The binder, an antibody Fv, covered an arginine-rich surface of strands and loops on a cyclic nucleotide-binding domain-containing protein from Alphaproteobacteria.

Target sequence: MPIDKLVAPLLRAPLFAGLKPLQIIEIARQAERHRFRPGEIITRAGEPAHGAFLVAAGMADRLAEPGTSDMPDVVQPGSLIGELAMLVEHRYGSTVIARERVLCLKILRSTLLAQMQDDISLAHHFHRHIAERLSQVASELRRIDDALAACGAPLSPPGIEAPATEPAQPA

Starting design: VH: QVQLVQSGAEVKKPGASVKVSCKASGYTFTDYNMQWVRQAPGQGLEWMGEIAAIYGTAEYTENFKDRVTMTRDTSTSTVYMELSSLRSEDTAVYYCARRLRTSSDTDILGVWGQGTLVTVSS VL: DIQMTQSPSSLSASVGDRVTITCGASENDEVKINWYQQKPGKAPKLLIYGNDKLEDGVPSRFSGSGSGTDFTLTISSLQPEDFATYYCQNYWNDHWTFGQGTKVEIK

Folding the sequences together gives this model.
Amino acid sequence: MPIDKLVAPLLRAPLFAGLKPLQIIEIARQAERHRFRPGEIITRAGEPAHGAFLVAAGMADRLAEPGTSDMPDVVQPGSLIGELAMLVEHRYGSTVIARERVLCLKILRSTLLAQMQDDISLAHHFHRHIAERLSQVASELRRIDDALAACGAPLSPPGIEAPATEPAQPA
Amino acid sequence: QVQLVQSGAEVKKPGASVKVSCKASGYTFTDYNMQWVRQAPGQGLEWMGEIAAIYGTAEYTENFKDRVTMTRDTSTSTVYMELSSLRSEDTAVYYCARRLRTSSDTDILGVWGQGTLVTVSS
Amino acid sequence: DIQMTQSPSSLSASVGDRVTITCGASENDEVKINWYQQKPGKAPKLLIYGNDKLEDGVPSRFSGSGSGTDFTLTISSLQPEDFATYYCQNYWNDHWTFGQGTKVEIK
Repeated sequence: MPIDKLVAPLLRAPLFAGLKPLQIIEIARQAERHRFRPGEIITRAGEPAHGAFLVAAGMADRLAEPGTSDMPDVVQPGSLIGELAMLVEHRYGSTVIARERVLCLKILRSTLLAQMQDDISLAHHFHRHIAERLSQVASELRRIDDALAACGAPLSPPGIEAPATEPAQPA
Repeated sequence: QVQLVQSGAEVKKPGASVKVSCKASGYTFTDYNMQWVRQAPGQGLEWMGEIAAIYGTAEYTENFKDRVTMTRDTSTSTVYMELSSLRSEDTAVYYCARRLRTSSDTDILGVWGQGTLVTVSS
Repeated sequence: DIQMTQSPSSLSASVGDRVTITCGASENDEVKINWYQQKPGKAPKLLIYGNDKLEDGVPSRFSGSGSGTDFTLTISSLQPEDFATYYCQNYWNDHWTFGQGTKVEIK
């Protein structure tokens, strides 16, 4: 597989945006190439994760988690499955199945950490990305907390006040 | 326990068709692809193709693509392989085998059916 | 298509011998192979996967090695129950390919 075709999917993933060309090439060079037939599982929810899969070609389906109302998602080329598993010990959060023939680059956590030990600017890049992602998650959680507080409004329906007996001295 | 139980031996005449079944148990049927492999008497193993239980889509080797059809029935957890236009050289034991990707990302055929002898003779 | 060529096609050895079976791939790429044992009248049984990993329940006298185009199955101390035919198998270019087999006979 020509390196050019492997680099292109990396350039589409937001996690790798802003990396120097040589850094991207080295990540692609050390990544494992994995091919999947239709129906093959790329990741299984709950299994130990040792790396992330970047979809280079083909389409996959992310299955809805049992007991949730989540809709299945289509996973397209450029998508990164199990992104967190590249950086920290983690289990895959979703089951992803190849819809057609799929080519993935598997980026192993151990390999990426070794590259970061040899390249401090690469380490700074991923540290910055993690910080930005955590900030985004915190903002989304605050929005959800605000929405849940609004749903809690039925505890004070129109014309009906909150219960009269409240602790005399709330902290 | 995971099991694959195949239909019984068959005797066919040249030009006929045969449909071999493979009933799976002990796992979530749609989570795994099923492969078919045959072995002529005294010969090695020959891969025929694979069916995705979840989608019902199948892929065949070039040697069989014009004569083989693989199907499945999710309600009975059963895979079928139909081989048409039978010839004497199609006499073989036909195996189904479940494809598994291991935790080390290696694909294996770890569970096999018992095999189905198909004899083609005039 | 990648062809898998096993060597030897058959061999005879005594109980306790070290036995080596080789499997060569026709092209060098990211080939990983599995090894199967088949006894007469039985379905194949997985022994080694991913070149060198031992399947659960398989005796430790079996080992696999190799990379690139050259792979080896080794039985460190042959036992009477190891009389069988051994197959290497690969996955490449959307097809599964078996080697032609190596028959191991015990003297």

All structures were predicted, and each effect came from comparing modelled interfaces, not from measurement. Numbering is sequential along each chain rather than by antibody convention; binder residues are marked VH or VL, and unmarked residues are the target's. Each trial was built on and compared with the best design so far, called the reference.

Trial 1 made VH Y55F + VH S103E. VH Tyr55, in CDR-H2, lay against Gly39 and Arg99 and hydrogen-bonded to Asp61, while VH Ser103 had no stable partner. Predicted affinity was essentially unchanged. VH Phe55 exchanged the hydrogen bond for contact with Ile97, perhaps an even trade, and VH Glu103 stayed unengaged.

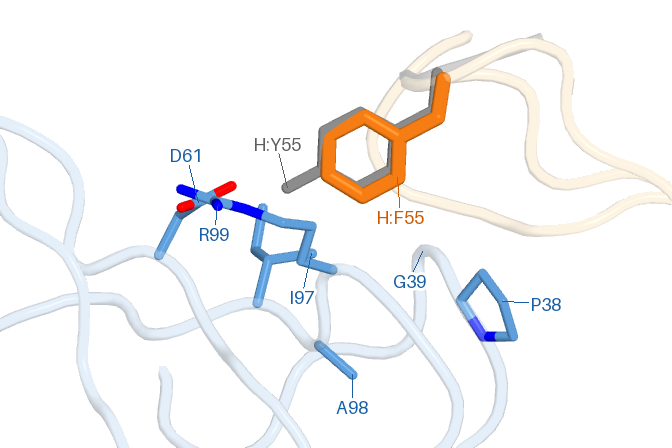
VH Y55F is shown with the old side chain gray, the new one orange, and target residues including Gly39, Asp61, Ile97 and Arg99 blue. In every panel, a dashed line is a polar contact in that particular model; the discussion ignores those that don't recur across predictions.

Trial 2 introduced VH Y32E + VH D105W. VH Tyr32 grazed Arg44, and VH Asp105 formed a salt bridge with Lys106 near Glu32. The pair was expected neither to help nor to hurt. VH Glu32 paired with Arg44, and VH Trp105 settled against His34, Phe36 and Phe53, gains that may only have offset the lost bridge.

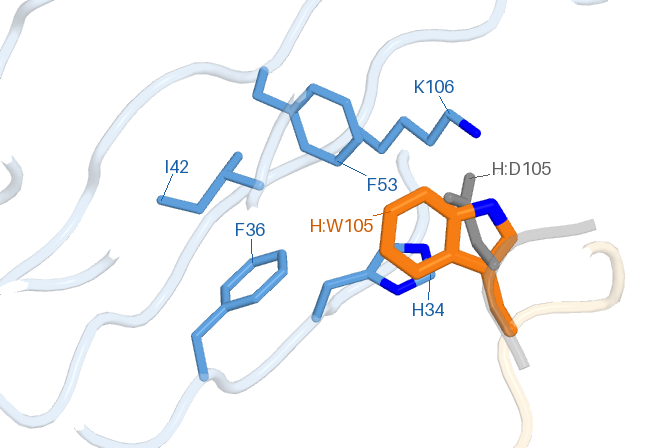
VH D105W is shown with His34, Phe36, Phe53 and Lys106.

In trial 3, VH I54L + VH D105E altered the residues touching Ile97 and Lys106, respectively. Modelled stability stayed about level. VH Leu54 and VH Glu105 kept those partners, consistent with their conserved chemistry.

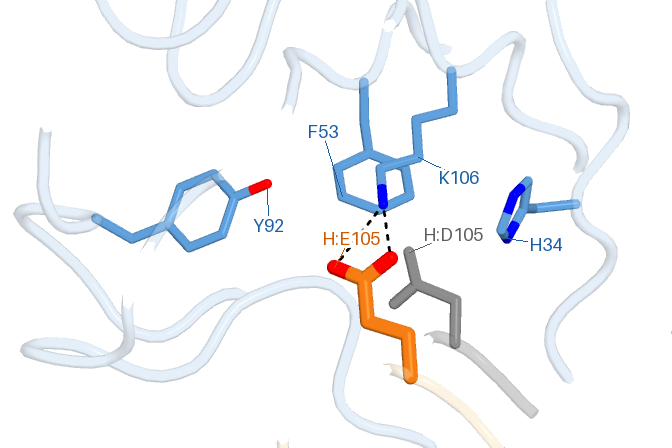
VH D105E appears beside His34, Phe53 and Lys106.

Trial 4 combined VH T102S + VL W96F. VH Thr102, in CDR-H3, had no lasting contact, and VL Trp96, in CDR-L3, brushed Arg37. The substitutions were predicted to stabilize the complex and entered the reference. Both smaller residues touched the target only lightly, VH Ser102 at Ile41 and Arg44 and VL Phe96 at Arg37. Arg37 gained packing from VH Glu50 and lost its bridge to VH Glu59, so the benefit may have been indirect.

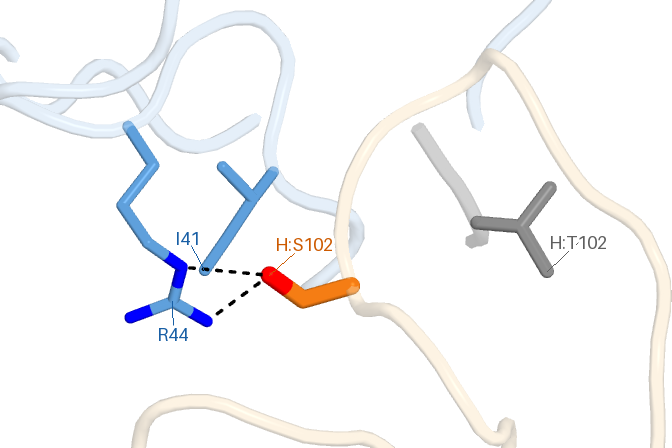
VH T102S is shown near Ile41 and Arg44, with the old binder overlaid on the new pose.

Trial 5 tested VL Y91S + VL F96Y. VL Tyr91 packed against and hydrogen-bonded to Arg37, which VL Phe96 only skimmed. No clear change in affinity was predicted. VL Ser91 lost contact while VL Tyr96 took over both interactions, suggesting that either position could supply the tyrosine.

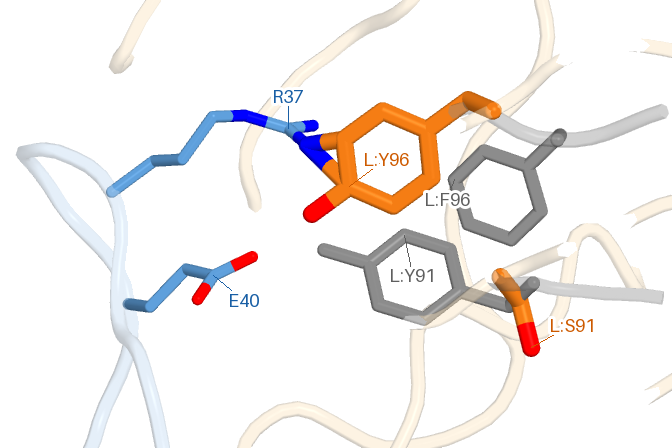
VL Y91S + VL F96Y are drawn with Arg37 and Glu40.

Trial 6 made VH Y55F + VH E59D, changing the hydrogen-bond partner of Asp61 and a salt-bridge partner of Arg101. This was expected to reduce affinity. VH Phe55 again reached Ile97, but the shorter VH Asp59 reached nothing. Since VH Y55F had been tolerated in trial 1, a carboxylate left without a partner was the likelier cause.

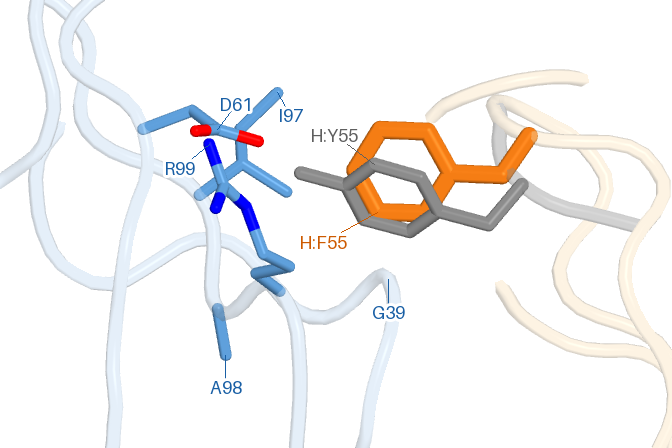
VH Y55F is shown among Gly39, Asp61, Ile97 and Arg99.

In trial 7, VH E59V + VL N93S replaced the same glutamate and an asparagine that grazed Arg35. The complex was predicted to be about as stable as before. VH Val59 packed against Pro38, VL Ser93 brushed Arg37, and Arg37 exchanged VL Tyr91 for a bridge to VH Asp107. These contacts may have compensated for the lost bridge to Arg101.

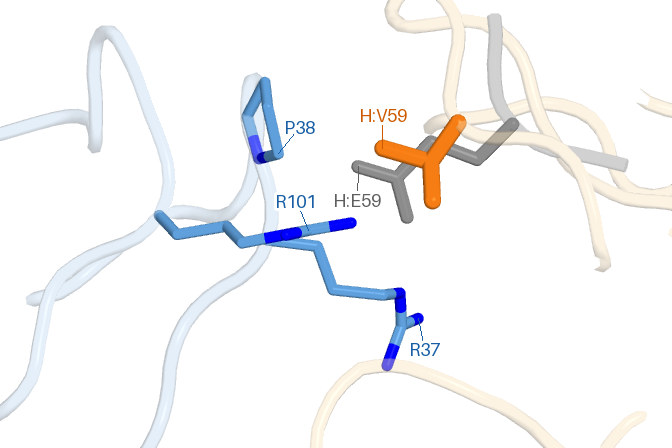
VH E59V appears with Arg37, Pro38 and Arg101.

Trial 8 introduced VH T57V + VL D94Y. VH Thr57 lightly touched Pro38, whereas VL Asp94 bridged Arg35 and Arg101 and lay against Arg37. The pair was predicted to destabilize the complex. VH Val57 made no stable contact, and VL Tyr94 packed against all three arginines, but its neutral ring probably could not replace a negative charge there.

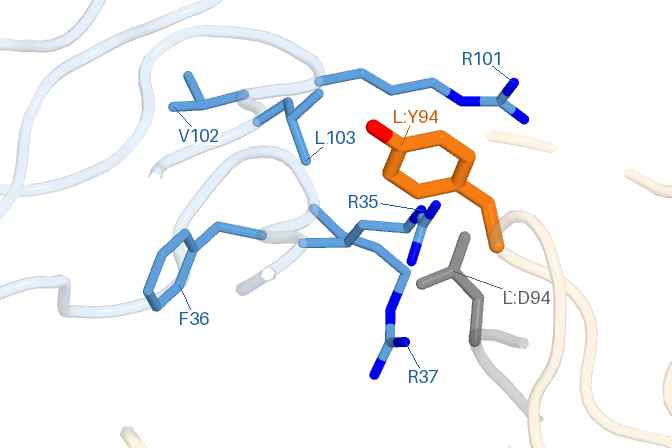
VL D94Y is shown with Arg35, Arg37 and Arg101.

Trial 9 changed CDR-H3 with VH S103E + VH S104G. VH Ser103 skimmed Ile41 and Glu47, and VH Ser104 was unengaged. Expected to enhance affinity, both substitutions were carried forward. VH Glu103 packed against Ile41 despite the nearby like charge of Glu47, and Arg37 again exchanged VL Tyr91 for VH Asp107. VH Gly104 had no partner but may have let the loop settle differently.

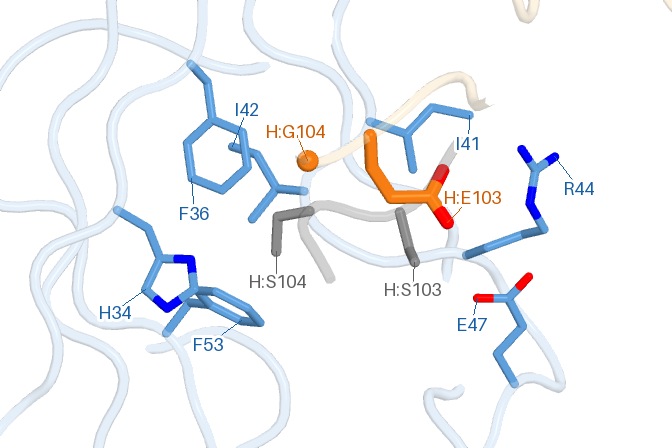
VH S103E + VH S104G are drawn with Ile41, Arg44 and Glu47.

Trial 10 tested VH A52S + VL V31I. VH Ala52 grazed Pro38 and Gly39, while VL Val31 had no lasting contact. The combination was expected to hurt. The contacts remained the same and offered no explanation.

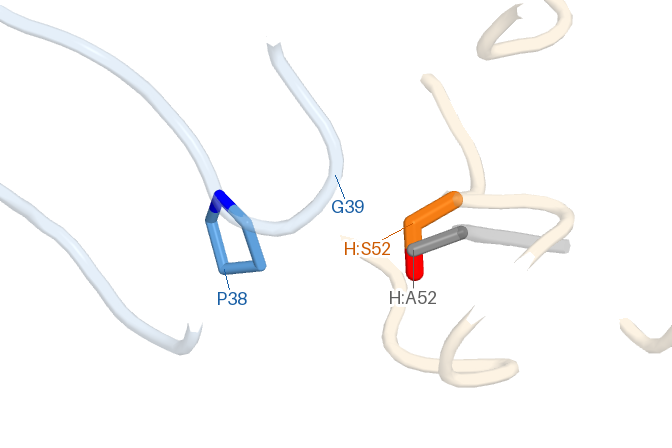
VH A52S appears beside Pro38 and Gly39.

In trial 11, VH D31E + VH I54N altered a salt bridge to Arg44 and a nonpolar contact with Ile97. Computed affinity hardly moved. VH Glu31 kept the bridge, and VH Asn54 hydrogen-bonded to the Gly39 backbone, plausibly balancing the lost packing.

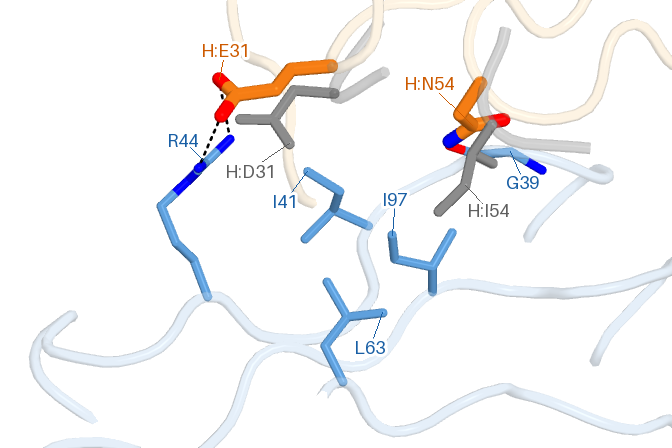
VH D31E + VH I54N are shown with Gly39, Arg44 and Ile97.

Trial 12 combined VH N33E + VH T106R. VH Asn33, in CDR-H1, hydrogen-bonded to the Pro38 backbone and rested on Gly39; VH Thr106 had no stable partner. The substitutions were predicted to destabilize the complex severely, and no reliable binding arrangement emerged. Glutamate cannot donate a hydrogen bond as asparagine does and might repel Glu40, although the added arginine could also have been responsible.

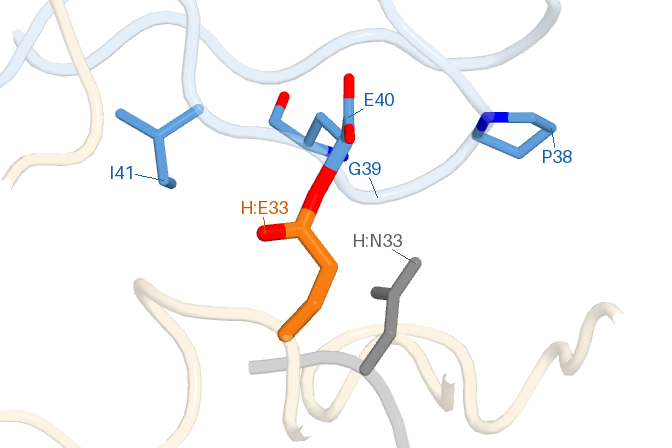
VH N33E is drawn with Pro38, Gly39, Glu40 and Ile41.

Trial 13 made VH E59I + VH R99M, replacing residues that bridged Arg101 and Glu40, respectively. A reduction in affinity was expected. VH Ile59 only brushed Arg37, VH Met99 found no partner, and the links from VH Ser102 to Arg44 and VH Asp107 to Arg37 disappeared. Because the similar VH Val59 had been tolerated, losing the Glu40 bridge seemed the greater cost.

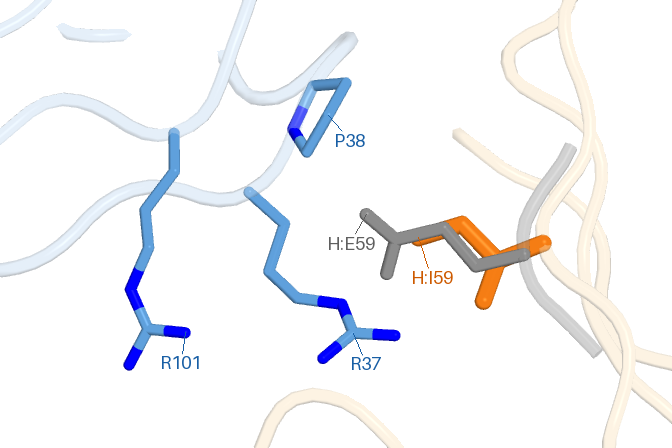
VH E59I is shown near Arg37, Pro38 and Arg101.

Trial 14 introduced VH S102M + VH G104R. VH Ser102 hydrogen-bonded to Arg44, and VH Gly104 was unengaged. The pair was expected to help, and this design became the reference. VH Met102 lay along Gly39, Glu40 and Ile41, making a backbone-to-backbone hydrogen bond with Ile41. VH Arg104 packed against His34 and Phe36 and hydrogen-bonded to His34. Together, the longer side chains probably covered enough surface to outweigh losses that included the bridge from VH Asp31 to Arg44.

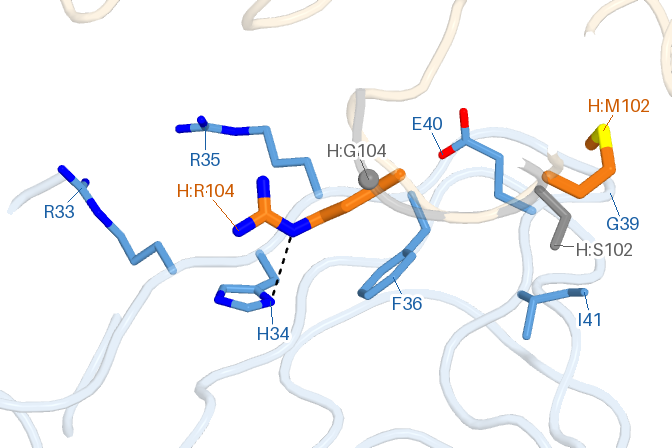
VH S102M + VH G104R appear with His34, Phe36, Gly39, Glu40 and Ile41.

In trial 15, VH T106I + VL E55A changed two residues without lasting target contacts. They were expected to reduce affinity sharply. Neither replacement engaged the target, yet contacts changed elsewhere: VH Glu59 lost its packing against Pro38 and Arg101, and VH Met102 left Gly39. An effect on loop shape was possible, but the contacts did not explain so large a loss.

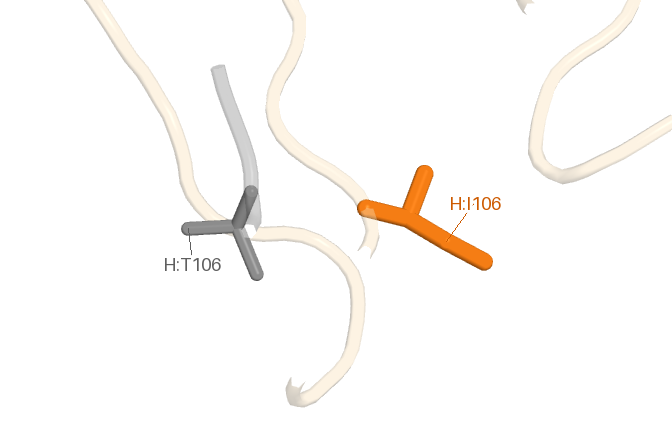
VH T106I is shown with the old binder overlaid on the new pose and no target residue near enough to draw.

Trial 16 tested VH Q35K + VH Y55T. VH Gln35 grazed Arg37, and VH Tyr55 still contacted Gly39, Asp61 and Arg99. The change was predicted to destabilize the complex. The binder shifted, VH Lys35 placed a positive charge beside Arg37, and VH Thr55 lost the ring's contacts. Repulsion and lost packing could both have contributed.

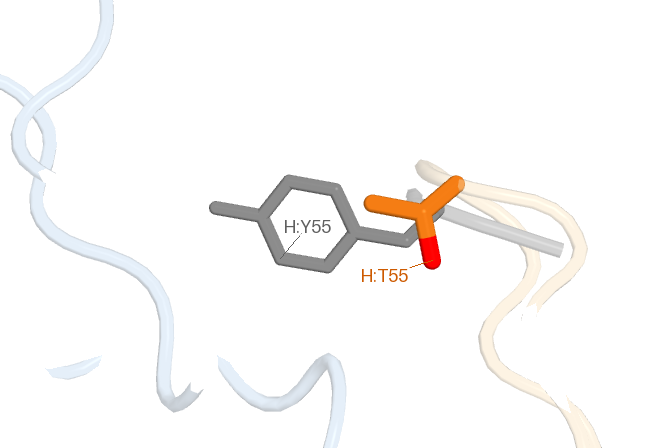
VH Y55T appears with the old binder superimposed on the new pose and no target residue within drawing range.

Trial 17 combined VH Y55F + VH R104G, removing the hydroxyl that bonded to Asp61 and the side chain that covered His34 and Phe36. This was expected to hurt greatly. VH Phe55 kept its packing and added Ile97, but VH Gly104 made no stable contact, the binder moved, and VH Met102 no longer lay against Gly39 and Glu40. Loss of the arginine was the likelier cause, although it was not tested alone.

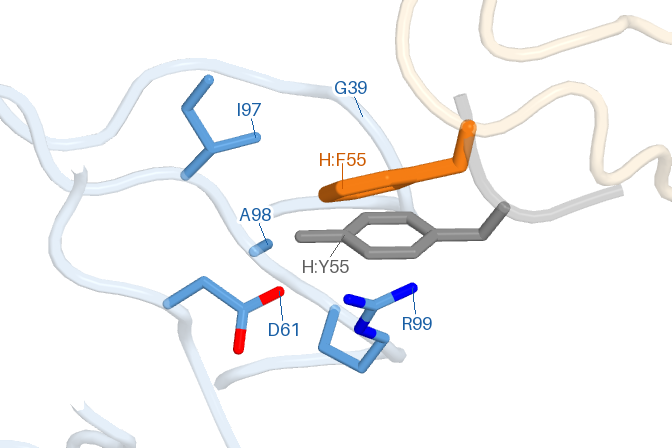
VH Y55F is drawn with Gly39, Asp61, Ile97 and Arg99.

The best design overall came from trial 14 and differed from the start by VH T102M + VH S103E + VH S104R + VL W96F. It was predicted to form a far more stable complex than the starting design, with a confidently modelled interface.

Final design: VH: QVQLVQSGAEVKKPGASVKVSCKASGYTFTDYNMQWVRQAPGQGLEWMGEIAAIYGTAEYTENFKDRVTMTRDTSTSTVYMELSSLRSEDTAVYYCARRLRMERDTDILGVWGQGTLVTVSS VL: DIQMTQSPSSLSASVGDRVTITCGASENDEVKINWYQQKPGKAPKLLIYGNDKLEDGVPSRFSGSGSGTDFTLTISSLQPEDFATYYCQNYWNDHFTFGQGTKVEIK

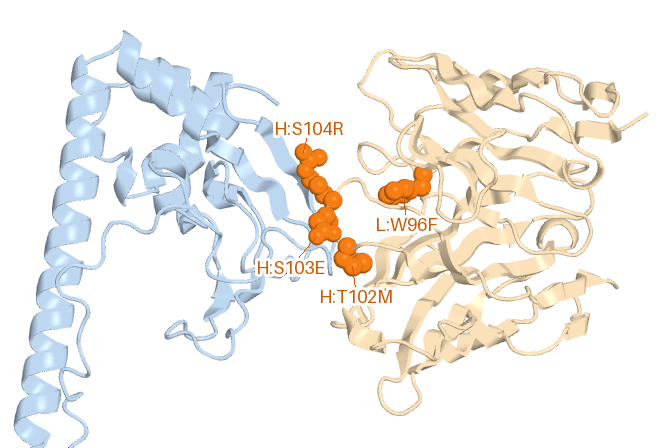
The whole final complex is shown with the target pale blue, the binder pale orange, and side chains that differ from the start as orange spheres.

Overall, the predictions favored a binder that followed the target from His34 to Ile41 and matched the surrounding charges. In CDR-H3, that meant long side chains, introduced as a pair: VH Met102 along Gly39 to Ile41 and VH Arg104 over His34 and Phe36. Acidic residues suited the arginines, with VH Glu50, VH Asp107 and VL Asp94 at Arg37, VH Glu59 and VL Asp94 at Arg101, and VH Glu103 at Arg44. The favored interface also kept a positive VH Arg99 for Glu40, a hydrogen-bond donor at VH 33 for the Pro38 backbone, and an aromatic ring at VH 55. VH 54 and VH 105 tolerated varied chemistry. With the caution that substitutions came in pairs, the predictions argued against neutralizing VL Asp94 or VH Arg99, cutting VH 55 or VH 104 down to a small residue, placing an acid at VH 33 or a base at VH 35, and assuming that noncontacting residues such as VH Thr106 were free to change.